Designing a nanobody against a DUF192 domain-containing protein

The target, a DUF192 domain-containing protein from Alphaproteobacteria, has the sequence: MILHTASGVHRIDIEVAESDQEKAYGLMFRRSLGDDQGMLFPYPTAHEITMWMRNTFIPLDMIFIRADGIVHRVETDTEPHSERIIGSQGDVTGVLEMKAGSARRLGIKPGDRVEHSHFKAAAKR

The starting binder, a 120-residue nanobody, has the sequence: QVQLQESGGGLVQAGGSLRLSCAASGSTSSIFVSGWYRQAPGKEREFVAGILSDGSTIYADSVKGRFTISRDNDTVYLQMNSLKPEDTAVYYCAANTNPYGIAHLLFDYWGQGTQVTVSS

The two are predicted to dock like this:
């Protein structure tokens, strides 16, 4: 996965949670995540997506990504074990989870572009 | 709307078995995932087991091999074997009706809980 931010172009090694079981499990019980590692939660249809941090031991940044690969919203520094509901606040087709601080380090902001085969490239025409 | 009612809690001696039931009512065809959480006195609520609509299951490490989640129609069961005093808690049935809100076993409907007490 490639992120295009104001600070440059960044390569992220991702795990992909394709099945519902993989999504349900997510990053639960993980004790560490590398700096340029993450998990992508791909969805076939644009929709409001909700997440929480229950049974999630490490703090995360959640990057909500539209069908065209544009970052919609970033939730930073999520609280481990929290049952608070974190929503995309709009229709998206993917969530990228990275360890907390990654969005600040990489300069990830709404409007930034994500390259991955799950997201449609912006139409050149 | 979904409503959940637990039953089957009680007092049991260590090494014993207990079976919890969770009857769902309302818009039950929309349930995508069902599961169990528990909360012991002075502790955070913790995940126990989950079952998805396709029948796949997820268990917390602390209960693997001892507990079995199953579903029959609109009733979800938790079979608890080889019970330990550490299993003493209020057990909550939970359900999720939104496949776009399933990550990290998010549940949007909860029962009122049933007490399980394991004596030594």
């Amino acid at each position: 996965m490639i992120l295009h931010t104001a600070s440059g172009v960044h390569r992220i090694d991702i795990e992909v949670a394709e099945s519902d079981q993989e999504k349900a499990y997510g990053l639960m019980f993980r004790r560490s995540l590398g700096d340029d590692q993450g998990m992508l939660f791909p969805y076939p249809t644009a929709h409001e997506i909700t997440m929480w941090m229950r049974n999630t031991f490490i703090p995360l940044d959640m990057i909500f990504i539209r069908a065209d690969g544009i970052v919609h919203r970033v939730e930073t520094d999520t609280e481990p074990h929290s049952e608070r509901i974190i929503g995309s606040q709009g229709d998206v087709t993917g969530v990228l989870e990275m360890k907390a601080g990654s969005a600040r380090r990489l300069g990830i902001k709404p409007g930034d572009r994500v390259e991955h085969s799950h997201f449609k490239a912006a139409a050149k025409r | 709307q979904v409503q959940l009612q637990e039953s089957g809690g009680g007092l049991v001696q260590a090494g014993g078995s207990l079976r919890l039931s969770c009857a769902a009512s309302g818009s039950t065809s929309s349930i995508f995932v069902s599961g169990w959480y528990r909360q012991a006195p002075g502790k955070e609520r913790e995940f126990v087991a989950g079952i998805l609509s396709d029948g796949s299951t997820i268990y917390a490490d602390s209960v693997k091999g001892r507990f079995t989640i199953s579903r029959d129609n609109d009733t979800v069961y938790l079979q608890m074997n080889s019970l330990k005093p550490e299993d003493t808690a209020v057990y909550y049935c939970a359900a999720n009706t939104n496949p776009y809100g399933i990550a990290h076993l998010l549940f949007d409907y909860w029962g009122q809980g049933t007490q399980v007490t394991v004596s030594s």

The site on the target spans a helical stretch (D20 to Y25), strand residues including F41, Y43 and E97, and loops carrying M28 and T50 to T56. The nanobody's CDR1 and CDR2 meet the helix, CDR3 reaches the helix, strands and loops, and the framework rests against target W52 and R54. Numbering is sequential along each chain rather than by an antibody scheme.

Every structure and every effect of a mutation is computed, not measured. Each candidate mutates the nanobody and is compared with the parent sequence, the best design up to that point.

1. I58->Q alters a CDR2 residue that packs against target Q21 and Y25. The candidate underperforms the parent sequence in silico. Glutamine keeps the Y25 contact but loses Q21, suggesting that a branched, nonpolar side chain fits this face of the helix better than a flexible amide.

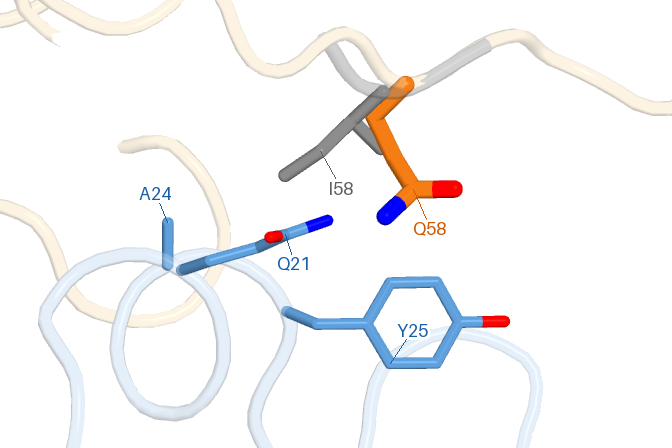
I58->Q beside target Q21, A24 and Y25, with the old side chain in gray, the new one in orange and target residues in blue. Each close-up shows one of several predicted models, with close polar atoms joined by dashes; the text follows the consensus of the predictions, so the two can differ.

2. F32->N/G101->I changes a CDR1 ring that rests on target D20 and a CDR3 glycine that grazes target T50. In silico, the pair underperforms by a wide margin, and no reliable complex is predicted. Losing the ring could be responsible, as could crowding and stiffening the loop at the glycine.

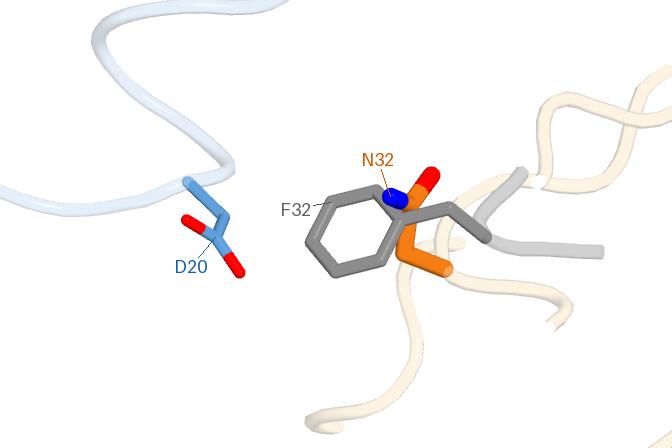
F32->N near target D20.

3. F32->V/L105->P replaces the same ring, along with a CDR3 leucine that packs on target A24 and M28 and shares a backbone hydrogen bond with A24. This candidate heavily underperforms in silico, and its placement is uncertain. Proline lacks an amide hydrogen and restricts the backbone, so it may disrupt that pairing, although the valine could also contribute.

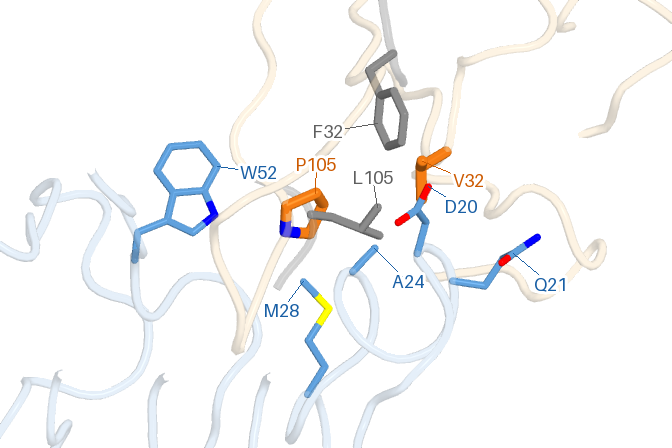
F32->V/L105->P with target D20, Q21, A24, M28 and W52.

4. L52->A/Y100->N involves a CDR2 leucine lying against target D20 and a CDR3 tyrosine that contacts target Y43, H47 and I49 and pairs with the T50 backbone. The result severely underperforms in silico, with no dependable arrangement of the chains. Both mutations remove nonpolar surface, a plausible cost that cannot be apportioned between them.

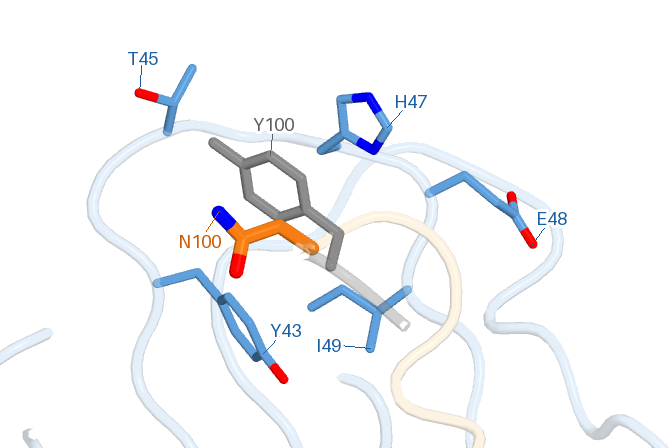
Y100->N overlaid on the parent's pose, with target Y43, T45, H47, E48 and I49.

5. S56->K/I58->G changes two CDR2 residues: the serine brushes target Q21, and the isoleucine packs on target Q21 and Y25. The candidate greatly underperforms in silico and finds no convincing position. Glycine removes the side chain that lay against the helix, and the long, charged lysine may add a problem of its own.

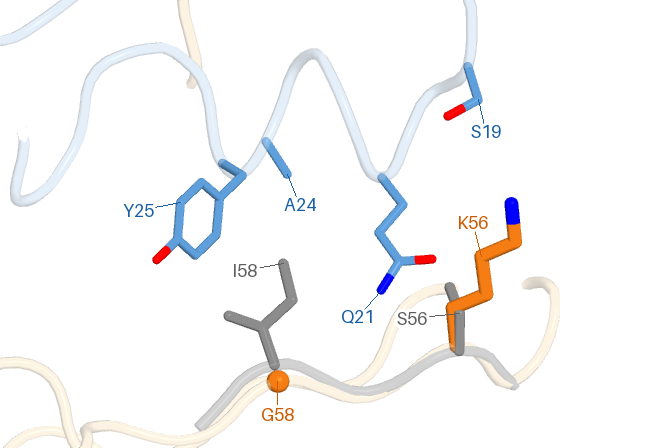
S56->K/I58->G overlaid on the parent's pose, with target S19, Q21, A24 and Y25.

6. L52->Y/L106->W substitutes the leucine on target D20 and a CDR3 leucine nestled among target T50, M51, W52 and I85. In silico it underperforms badly, leaving no trustworthy complex. Tryptophan may be too large for the space around position 106, though the tyrosine's effect is not separated.

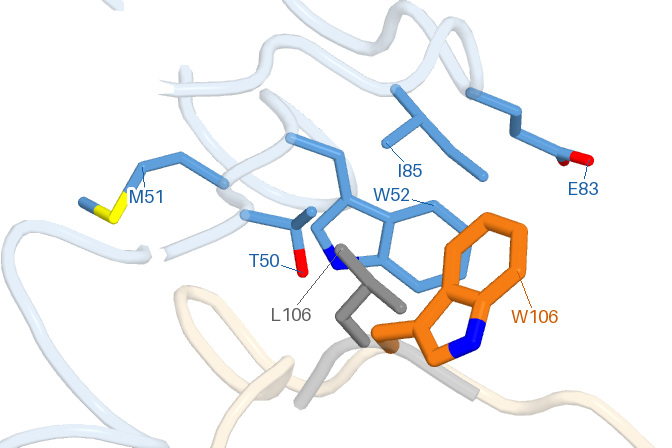
L106->W among target T50, M51, W52, E83 and I85.

7. P99->K/A103->E changes a CDR3 proline at the edge of target Y43 and an alanine that packs on target F41 and M51. The candidate outperforms in silico and becomes the parent sequence. K99 still only skims Y43, while E103 keeps the alanine's contacts and hydrogen-bonds to Y43, despite approaching the like charge of target E97. Framework F47 also gains contacts with target F29 and N55. Fuller occupation of the pocket at position 103 may help, but so might freeing the loop from proline.

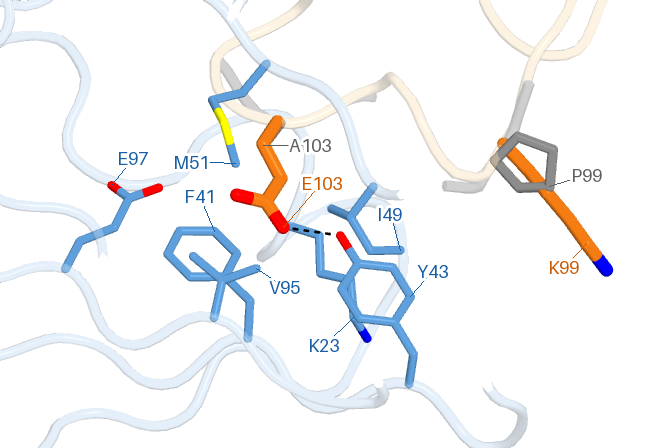
P99->K/A103->E with target K23, F41, Y43, I49, M51, V95 and E97.

8. L105->P/F107->K alters the leucine that packs on target A24 and M28, its backbone bonded to target A24 and W52, and a CDR3 phenylalanine marginally touching W52. It underperforms sharply in silico, with no reliable pose. Proline 105 again accompanies a large decline, consistent with a need for this backbone geometry, though it is never tested alone.

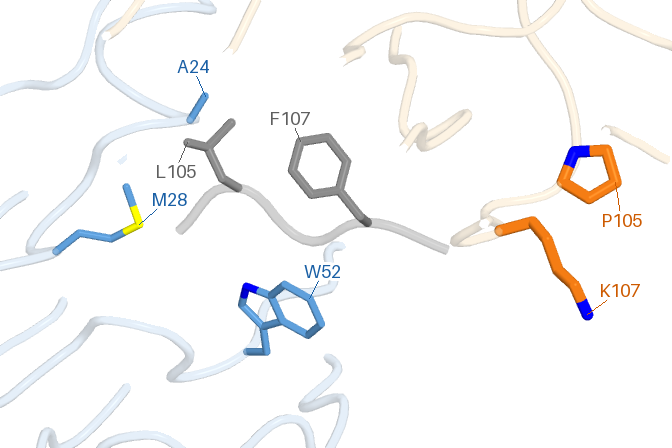
L105->P/F107->K overlaid on the parent's pose, with target A24, M28 and W52.

9. Y59->L replaces a CDR2 residue with no persistent target contact. The candidate roughly matches the parent sequence in silico and is not retained. Leucine makes no lasting contact either, so the interface appears indifferent to this exchange.

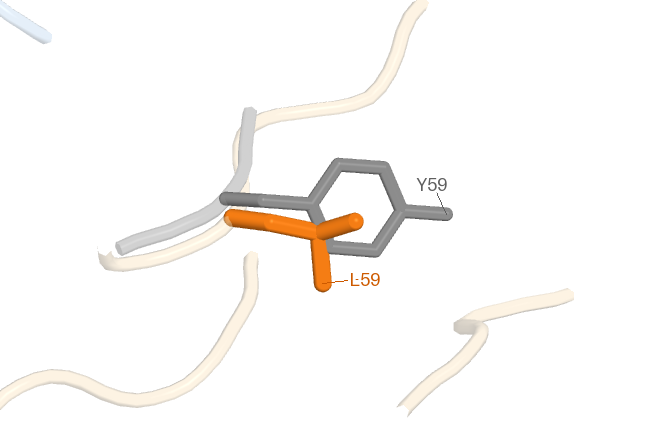
Y59->L, with no target residue close enough to be drawn.

10. L52->F/E103->M changes the leucine now packing on target D20 and Q21, and the glutamate that contacts target F41, Y43 and M51 near E97. This pair outperforms in silico, and both mutations are carried forward. F52 additionally reaches target A24, and M103 packs against target F41, Y43, M51, V95 and E97. Binder S56 gains a hydrogen bond to target Q21, while binder H104 loses one to target L27. Methionine removes the charge clash and plausibly suits the largely nonpolar pocket, but the ring at position 52 may share the credit.

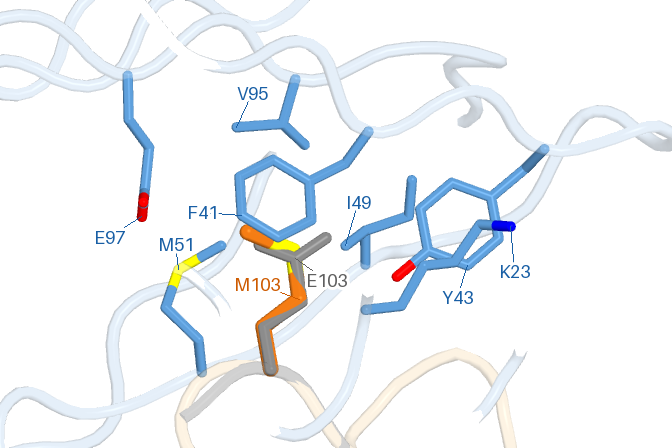
E103->M among target K23, F41, Y43, I49, M51, V95 and E97.

11. M103->W replaces the methionine lodged among target F41, Y43, M51, V95 and E97. On its own, this mutation makes the candidate underperform drastically in silico, and no credible complex emerges. The pocket accommodates alanine, glutamate and methionine, so the rigid, bulky indole probably exceeds the available room.

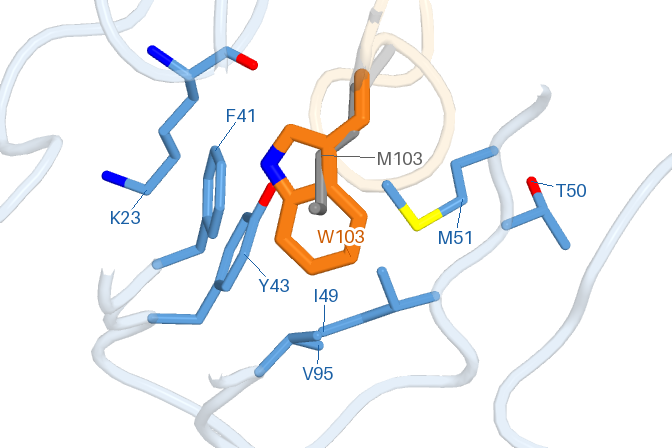
M103->W among target K23, F41, Y43, I49, T50, M51 and V95.

12. L105->F exchanges the leucine that lies on target A24 and M28. The candidate outperforms in silico and takes over as the parent sequence. Phenylalanine preserves those contacts and the backbone hydrogen bonds to target A24 and W52, and it extends to target Y25. Although binder M103 loses contact with target Y43, the broader nonpolar cover of the helix likely explains the gain.

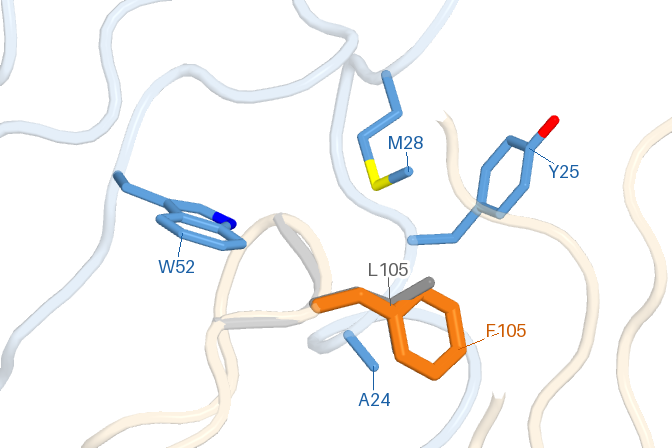
L105->F against target A24, Y25, M28 and W52.

13. S56->L/H104->V replaces the serine hydrogen-bonded to target Q21 and a CDR3 histidine that packs on target G26, M28 and W52 and hydrogen-bonds to target A24, W52, T56 and E97. In silico, the candidate underperforms by a long way and cannot be placed with confidence. Neither new side chain can form hydrogen bonds. The histidine's network seems the greater loss, but the pair does not establish this.

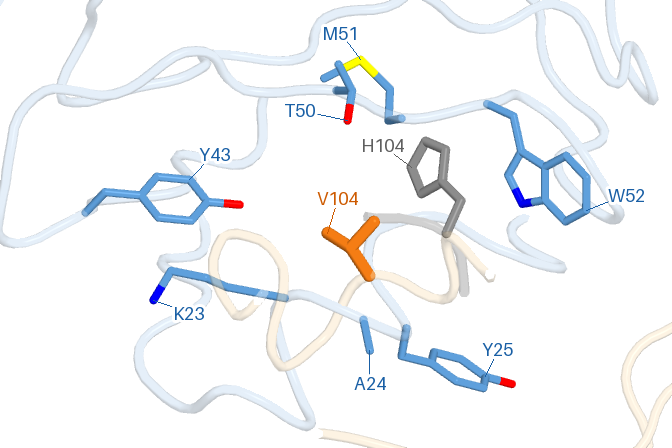
H104->V overlaid on the parent's pose, with target K23, A24, Y25, Y43, T50, M51 and W52.

14. F32->D/F52->S changes two rings, the first now only brushing target D20 and the second packing on target D20, Q21 and A24. The combination strongly underperforms in silico, without a dependable pose. Serine offers little packing surface, and the new aspartate may repel D20.

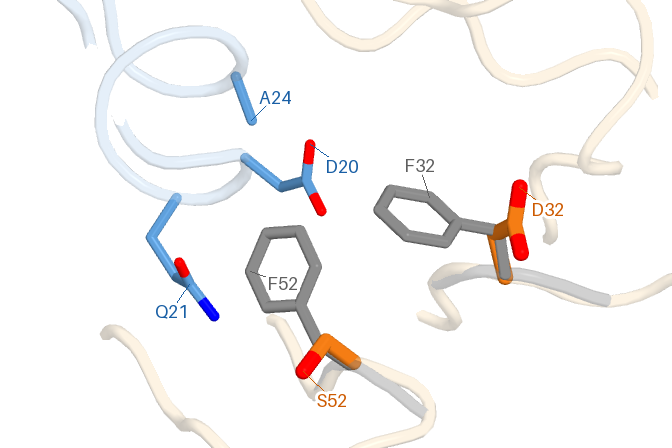
F32->D/F52->S overlaid on the parent's pose, with target D20, Q21 and A24.

15. F52->K/N98->Q alters the same CDR2 ring and a CDR3 asparagine that lightly touches target H47. This candidate underperforms steeply in silico, and the predicted complex is unreliable. Lysine might in principle pair with target D20, but the result suggests that nonpolar packing matters more here, unless the glutamine is responsible.

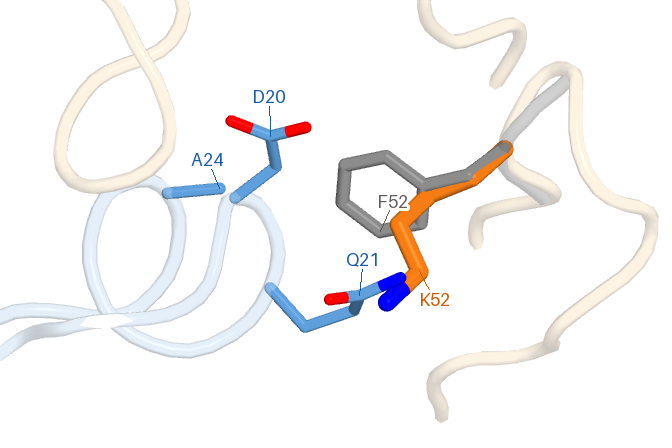
F52->K overlaid on the parent's pose, with target D20, Q21 and A24.

16. I58->V/Y100->I changes the isoleucine on target Q21 and Y25 and the tyrosine that packs on target Y43 and H47 and hydrogen-bonds to target T45 and T50. The parent sequence outperforms this candidate in silico. V58 keeps its partners and I100 still packs on Y43 and H47, but the T45 bond and the backbone pairing with T50 disappear. Those losses are a likely cause, although the shorter valine may also matter.

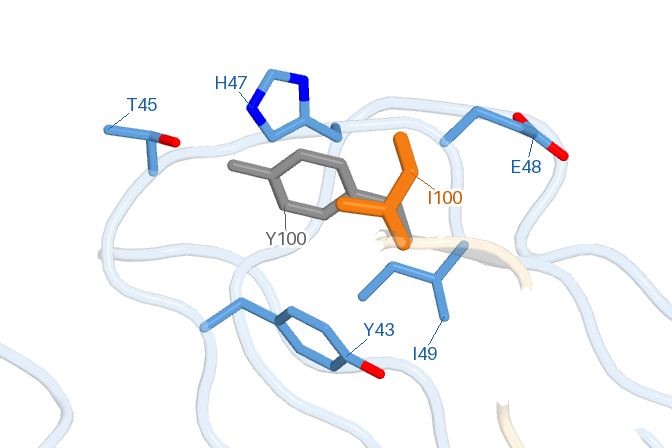
Y100->I with target Y43, T45, H47, E48 and I49.

17. D54->Y/Y59->A replaces a CDR2 aspartate that grazes target Q21 and the tyrosine that has no lasting target contact. The candidate outperforms in silico, and both mutations are kept. Y54 packs against and hydrogen-bonds to target D20, while A59 stays out of the interface. Binder F52 loses target A24, and binder M103 loses target E97. Exchanging an acid near D20 for a hydrogen-bond donor is the likelier source of the gain, though it is not tested alone.

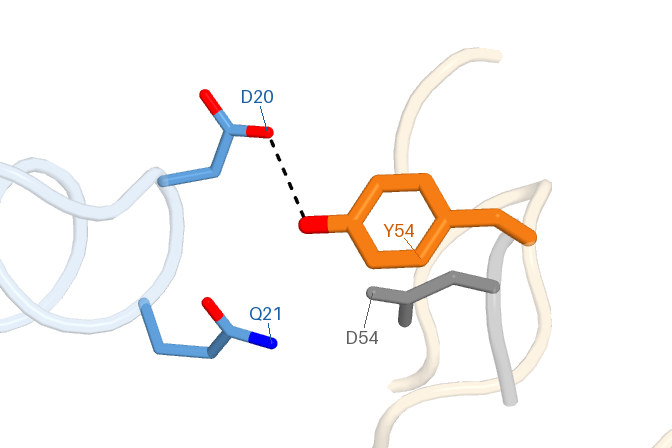
D54->Y beside target D20 and Q21.

Candidate 17 is the best design overall. It carries L52->F/D54->Y/Y59->A/P99->K/A103->M/L105->F, far outperforms the starting nanobody in silico, and has a confidently predicted interface.

Its sequence is: QVQLQESGGGLVQAGGSLRLSCAASGSTSSIFVSGWYRQAPGKEREFVAGIFSYGSTIAADSVKGRFTISRDNDTVYLQMNSLKPEDTAVYYCAANTNKYGIMHFLFDYWGQGTQVTVSS

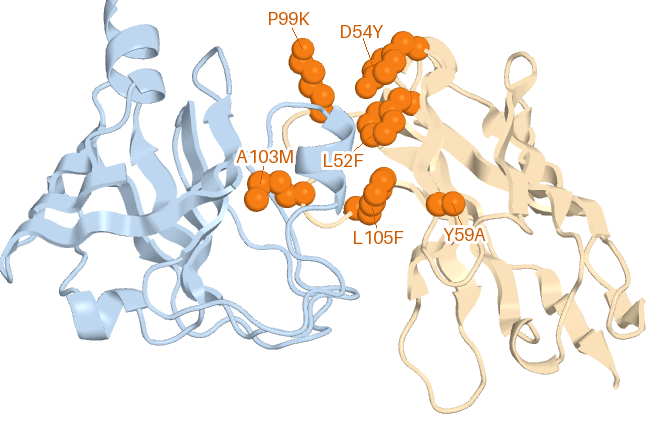
The final complex, with the target in pale blue, the nanobody in pale orange and side chains that differ from the start as orange spheres.

The predictions favor an interface centered on CDR3. Position 103 suits a flexible, nonpolar methionine against target F41, M51 and V95, and position 105 suits phenylalanine across target A24, Y25 and M28. The best design retains H104 for hydrogen bonds to target W52, T56 and E97, Y100 against target Y43 and H47, and L106 among target T50, M51, W52 and I85. Along the target's helix, the predictions favor rings at binder positions 32, 52 and 54, a small hydrogen-bonding side chain at 56 and isoleucine at 58. Framework Y37, F47 and W110 add aromatic packing against the target's loops.

The predictions most directly disfavor tryptophan at 103 and glutamine at 58. On the weaker evidence of paired mutations, they also argue against proline at 105, tryptophan at 106, small or charged residues at 32 and 52, and replacing Y100 or H104.